# Refining a minibinder against a Streptomyces beta/gamma crystallin

The starting design is an 89-residue minibinder that lays three helices against a beta/gamma crystallin from Streptomyces.

Target sequence: MNIRRKLAAAAMTAGLVAGGVAMAGPADATVTWVGCPVKPGYIQVNSNTHPPFCYTGSGEGWANIDSTTSVQSAGPWGHIVDLHSGVRYAYGSYTTTSMPYVWTDRVDLFQ

Starting design: QHIPTTKKELEEKIEEIRLLLHELFLIANSLGEPDARAFASALGNRHSALVDKYKANKDDPKARKRVGKALVALRKAVKIAIKILRAQQ

Predicted structure:
Amino acid sequence: MNIRRKLAAAAMTAGLVAGGVAMAGPADATVTWVGCPVKPGYIQVNSNTHPPFCYTGSGEGWANIDSTTSVQSAGPWGHIVDLHSGVRYAYGSYTTTSMPYVWTDRVDLFQ
Amino acid sequence: QHIPTTKKELEEKIEEIRLLLHELFLIANSLGEPDARAFASALGNRHSALVDKYKANKDDPKARKRVGKALVALRKAVKIAIKILRAQQ
Repeated sequence: MNIRRKLAAAAMTAGLVAGGVAMAGPADATVTWVGCPVKPGYIQVNSNTHPPFCYTGSGEGWANIDSTTSVQSAGPWGHIVDLHSGVRYAYGSYTTTSMPYVWTDRVDLFQ
Repeated sequence: QHIPTTKKELEEKIEEIRLLLHELFLIANSLGEPDARAFASALGNRHSALVDKYKANKDDPKARKRVGKALVALRKAVKIAIKILRAQQ
């Protein structure tokens, strides 16, 4: 049984169906969580406590990344949002922007 | 199974699920499986949507109950997903 089918079954078991049958698949998010390392059109969100997270696409995405130290961009620009303070920290295209060890709640990407 | 309905109960459940999602995201990241990332991301987006719905409607007891029921279901899905993904490690 592949992992996608196991996870879809978990959603059904939990009763996670509001207004219809929910199939676990790519979210309707405009930002996609993808594999690192960073590639053209990606950002890489680095942490000092775990391996990096990478994102592509455009819009807002859920991140939930503790102790964020930097954002590397291979194209996108945007912000990360600190969970605790609500402060938005800008990052720029094609650069690595230092971050003050925040818990990244959300990311936004503009291509 | 208790359905959170007060503002305090809902806010506590929202935070509890955020911490579970953080654990789920770390596991999904370590596995590197695209389907695991996609599923975890979908649960995170649903959590975010429920937080938004709570904030927009927090003074309406009926809306709070609807959000509370949805949070109970989301919590269950997140806990089962953690179990499934840990079995893949």

Helix 1 crosses the target's aromatic residues Trp33, Phe53 and Trp62 and hydrogen-bonds to its Asn64 and Asp66. Helix 2 reaches target Arg4 and Arg106, while helix 3 follows the largely nonpolar stretch from target Ile3 to Leu16.

Each mutant is compared with the reference, the best design so far. All structures and outcomes reflect a model's prediction of the interface, not laboratory measurements.

## 1. A77L

Binder Ala77, in helix 3, rests against target Leu16. With leucine here, computed binding is about the same, and the starting design stays the reference. The larger side chain adds target Ala10, Ala11 and Ala14, but binder Ile80 loses target Thr13, which may offset the gain.

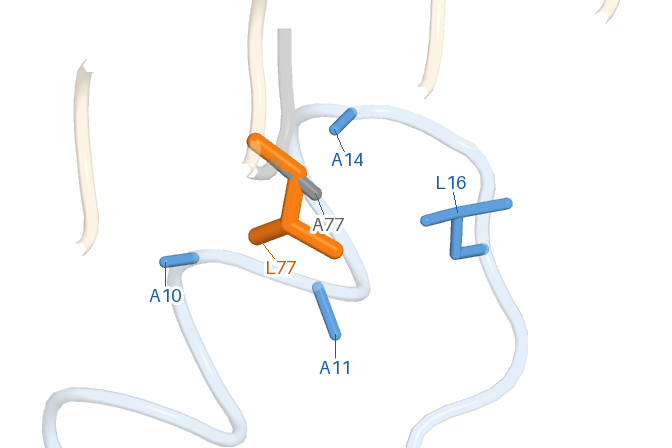
A77L beside target Ala10, Ala11, Ala14 and Leu16, with the old side chain gray, the new one orange and target residues blue. The close-ups each come from a single predicted structure, whose polar contacts are dashed; the description keeps to bonds found in a majority of the models.

## 2. R18V and H22R

In helix 1, Arg18 hydrogen-bonds to target Asn64, and His22 to target Asp66. The pair of substitutions is predicted to weaken binding and is dropped. Val18 keeps only the backbone bond to Asn64. Arg22 forms a salt bridge with Asp66 but leaves target Asn64 and Trp103. Either change could be responsible.

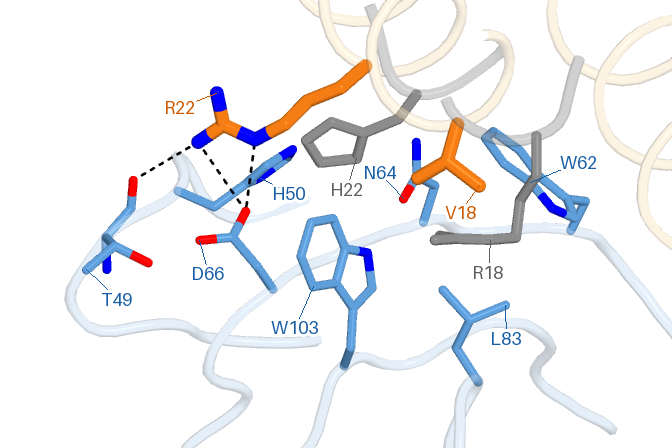
R18V and H22R near target His50, Asn64, Asp66 and Trp103.

## 3. L26F and R46K

Leu26 in helix 1 lies against target His50 and Phe53, while Arg46 in helix 2 grazes target Leu16. Predicted affinity is much lower for this mutant. Phe26 trades Phe53 for target Pro51, Lys46 meets target Val21, and binder Ser48 loses its bond to target Arg106. The ring may fit poorly, but the two effects cannot be separated.

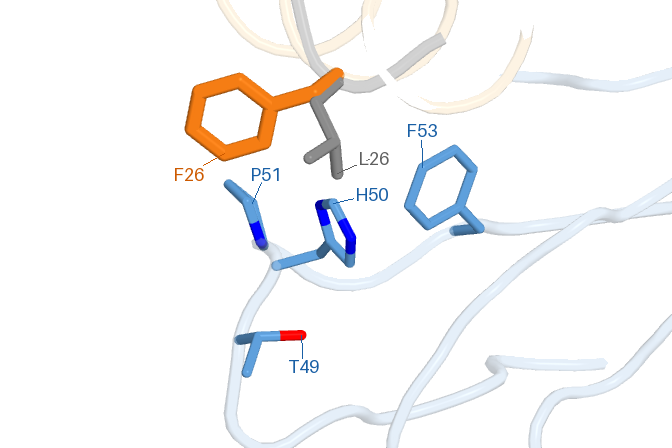
L26F with target Thr49, His50, Pro51 and Phe53.

## 4. H22L

Binder His22 touches target Asn64 and Trp103 as well as bonding to Asp66. Computed binding goes down with leucine. It still contacts Asp66 and Trp103 but cannot form a hydrogen bond, suggesting that nonpolar bulk alone is a poor match for this acidic spot.

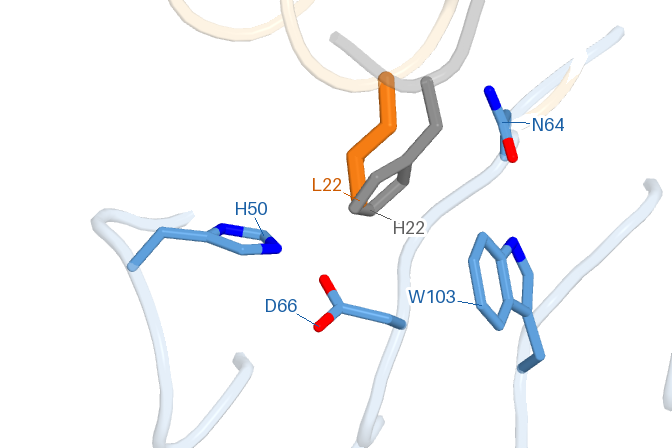
H22L among target His50, Asn64, Asp66 and Trp103.

## 5. R18Q and L26I

Binder Arg18 contacts target Asn64 and Leu83, and binder Leu26 spans target His50 and Phe53. This mutant scores below the reference. Gln18 preserves both hydrogen bonds to Asn64, whereas Ile26 loses Phe53. Isoleucine's different branching or the loss of arginine's charge might account for the decline.

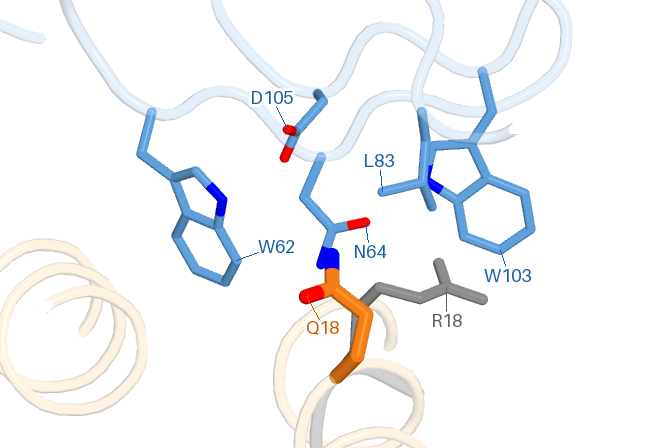
R18Q near target Trp62, Asn64 and Leu83.

## 6. D35I

Asp35 in helix 2 makes a salt bridge with target Arg4. Isoleucine leaves predicted affinity essentially unchanged and is not adopted. It contacts target Leu7 instead, and neighboring contacts shift, so new nonpolar packing may compensate for the lost charge pair.

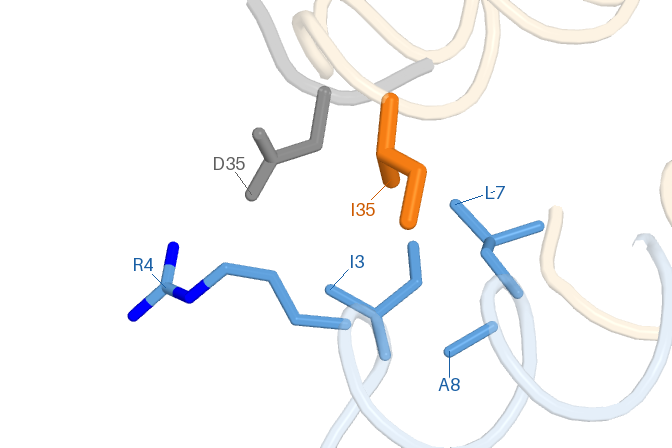
D35I alongside target Ile3, Arg4, Leu7 and Ala8.

## 7. A73P

Ala73 in helix 3 only brushes target Ala14, Gly15 and Leu16. Proline is predicted to strengthen binding, and this mutant becomes the reference. Its ring settles against Gly15 and Leu16. Although proline often disrupts helices, here it plausibly provides a compact, rigid surface for the target loop.

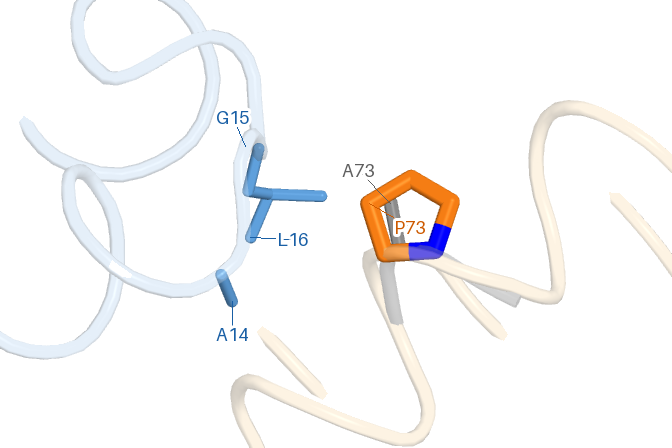
A73P next to target Ala14, Gly15 and Leu16.

## 8. N29H

Asn29 in helix 1 touches target Trp33 and Phe53 and hydrogen-bonds to the backbone of target Pro52. The substitution is predicted to impair binding, so the reference stands. Histidine keeps those contacts and adds a bond to the backbone of target Pro51. The cost may lie elsewhere on the helix: binder Arg18 loses a bond to target Asn64, and binder Leu26 leaves Phe53.

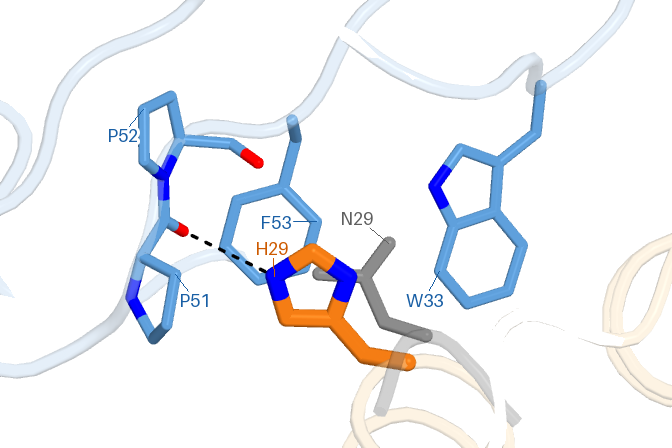
N29H with target Trp33, Pro51, Pro52 and Phe53.

## 9. S48L

Ser48 in helix 2 hydrogen-bonds to target Arg106. The leucine mutant scores about level with the reference and does not replace it. Leu48 leans on target Trp62 and Arg106, and binder Asn45 gains a bond to the Trp62 backbone. Losses in helix 1, including Asn29's bond to target Pro52, may cancel these gains.

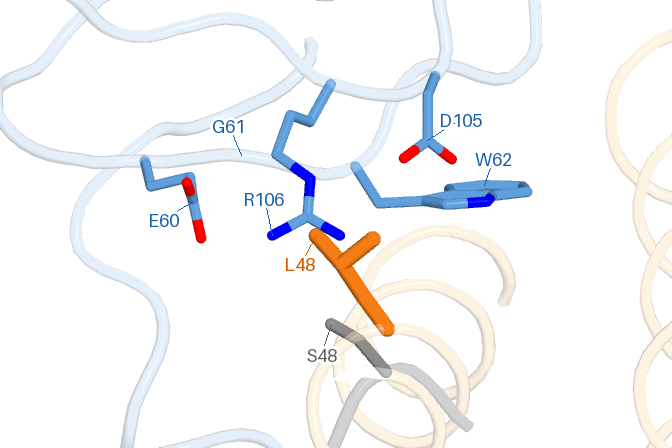
S48L near target Glu60, Trp62 and Arg106.

## 10. L26D

Binder Leu26 covers the rings of target His50 and Phe53. With aspartate, computed binding goes down sharply. The complex cannot be modelled with confidence, so there are no new contacts to interpret. A likely cause is the cost of burying a charge where a hydrophobic side chain sat.

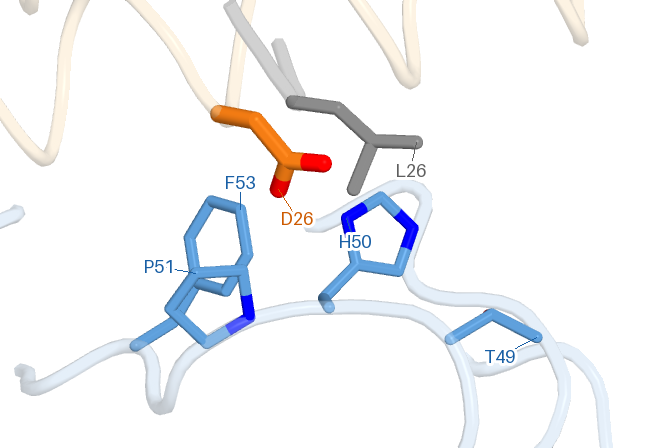
The L26D site with target His50, Pro51 and Phe53.

## 11. R18K

In the reference, binder Arg18 bonds twice to target Asn64 and touches target Leu83 and Trp103. Predicted affinity is far lower with lysine, which loses the side-chain bond and the Trp103 contact. Since the charge is conserved, arginine's broad, flat guanidinium group is probably what matters.

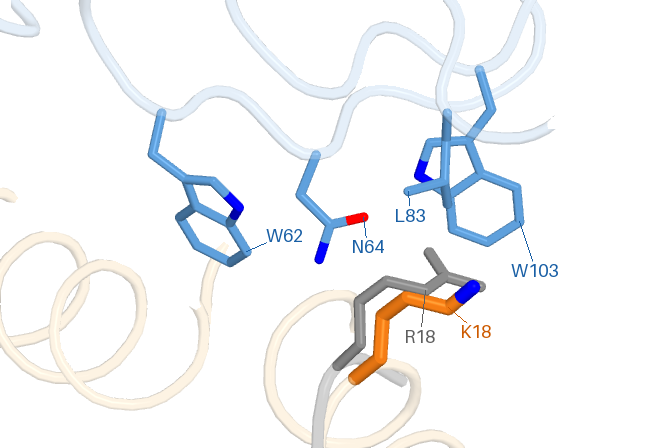
R18K among target Trp62, Asn64, Leu83 and Trp103.

## 12. L26Y

Tyrosine replaces binder Leu26, the partner of target His50 and Phe53. This is predicted to weaken binding greatly. Tyr26 retains both contacts and adds a hydrogen bond to target Asp66, while binder Arg18 loses one to target Asn64. The bulky ring may displace the helix, though the contacts do not explain so large a drop.

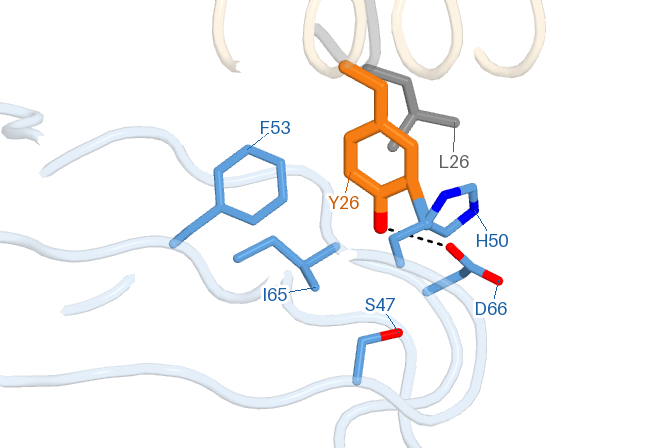
L26Y beside target His50, Phe53 and Asp66.

## 13. N29H and S48L

Binder Asn29 bonds to the backbone of target Pro52, and binder Ser48 to target Arg106. Replacing both is predicted to improve binding, and the pair joins A73P in the reference. His29 bonds to the backbones of target Pro51 and Pro52, Leu48 meets target Trp62 and Arg106, and binder Asn45 bonds to the Trp62 backbone.

Neither substitution helps alone. Together they spare binder Arg18's side-chain bond and Leu26's contact with target Phe53, perhaps because the two helices settle into a mutually compatible position.

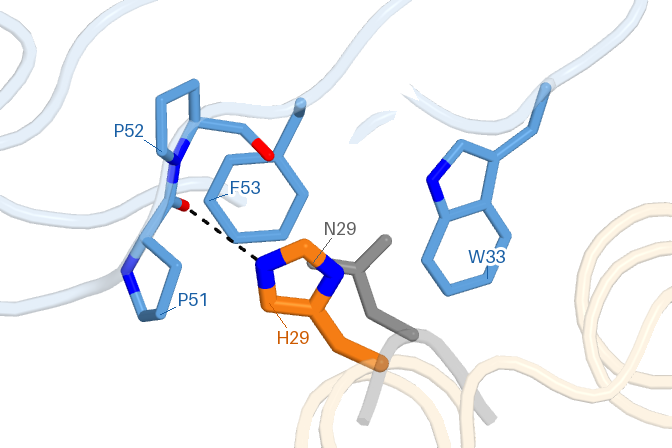
N29H in the double mutant, with target Trp33, Pro51, Pro52 and Phe53.

## 14. G44R

Gly44 in helix 2 makes glancing contact with target Trp62. The arginine mutant scores far below the reference and yields no reliable bound arrangement. The helix probably passes too close to the target to admit a long, charged side chain.

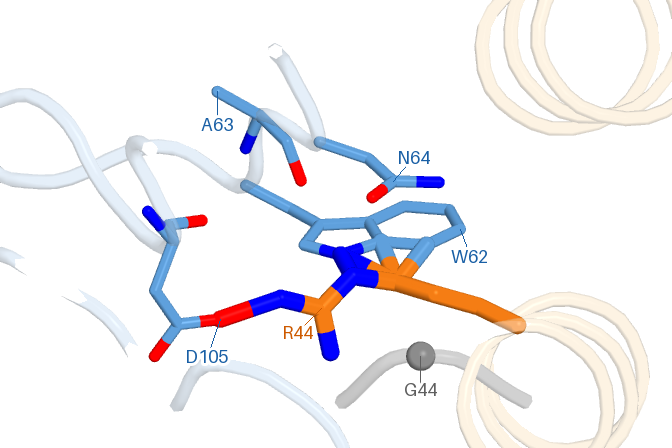
The G44R site with target Trp62, Ala63, Asn64 and Asp105.

## 15. F25Y

Phe25 in helix 1 sits among target Trp33, Phe53, Trp62, Asn64 and Ile65. Adding a hydroxyl is predicted to impair binding severely. Tyr25 hydrogen-bonds to target Tyr55, but binder His22 and His29 each lose a bond to the target backbone. Accommodating the longer, rigid side chain may push the helix out of position.

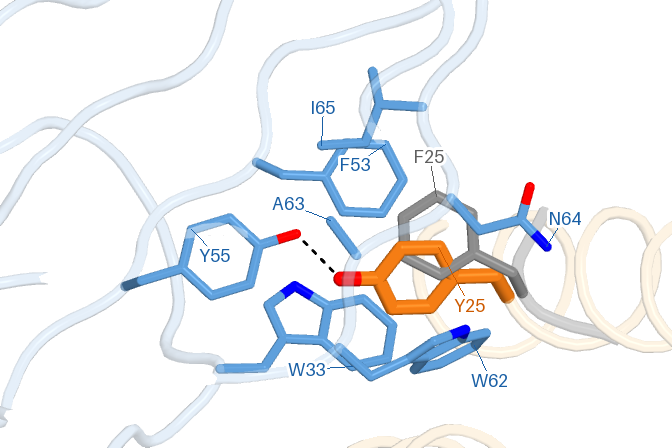
F25Y among target Trp33, Phe53, Tyr55 and Trp62.

## 16. F25K

Lysine replaces binder Phe25 in the same aromatic pocket. Computed binding goes up, and F25K enters the reference. Lys25 still touches target Trp33, Phe53 and Trp62, and bonds to target Tyr55 and the Ala63 backbone. Binder His22 again loses its backbone bond, but His29 keeps both of its own. Lysine's flexible chain may reach polar partners more easily than tyrosine can, while the surrounding rings could stabilize its charge through cation–π interactions.

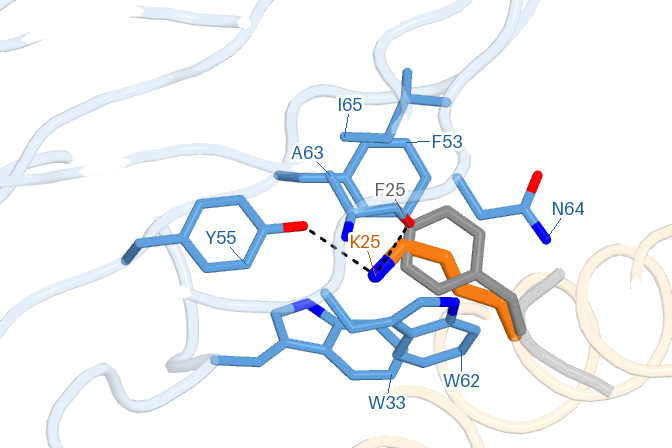
F25K with target Trp33, Phe53, Tyr55, Trp62 and Ala63.

## 17. A40F

Ala40 in helix 2 rests on target Trp62. Predicted affinity is lower with phenylalanine, so alanine stays. The ring contacts target Leu7 instead, binder Lys25 loses target Ile65, and binder His29 loses target Trp33 and its bond to Pro51. The extra bulk seems to disturb the seating of helix 1.

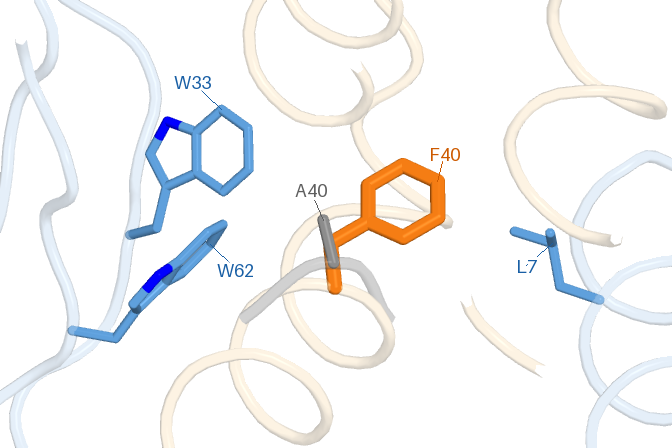
A40F near target Leu7, Trp33 and Trp62.

## The resulting design and its lessons

The best design is mutant 16, carrying F25K, N29H, S48L and A73P. Its interface is modelled with confidence, and its predicted affinity is far higher than that of the starting design.

Final sequence: QHIPTTKKELEEKIEEIRLLLHELKLIAHSLGEPDARAFASALGNRHLALVDKYKANKDDPKARKRVGKALVPLRKAVKIAIKILRAQQ

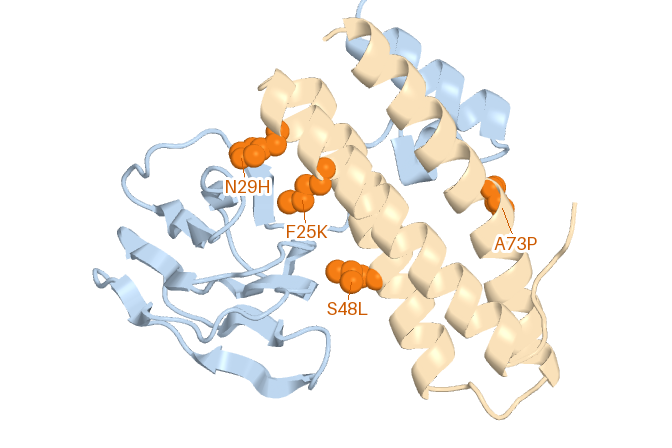
The final complex, with the target pale blue, the binder pale orange and the side chains that differ from the start as orange spheres.

The predictions favor an interface built around binder helix 1. They prefer arginine at 18 beside target Asn64, a hydrogen-bonding histidine at 22 facing target Asp66, and a medium-sized hydrophobic leucine at 26. At 25, flexible, cationic lysine suits the target's aromatic pocket better than either ring tested. Histidine at 29 and leucine at 48 are favored as a pair, and proline at 73 suits the target loop at Leu16.

The changes to avoid, by these predictions, are bulky side chains at binder positions 40 and 44, aspartate or tyrosine at 26, tyrosine at 25, leucine at 22 and lysine at 18. Positions 35 and 77 tolerate the hydrophobic replacements tried, without benefit. A new contact is best judged alongside what the rest of the interface gives up to make it.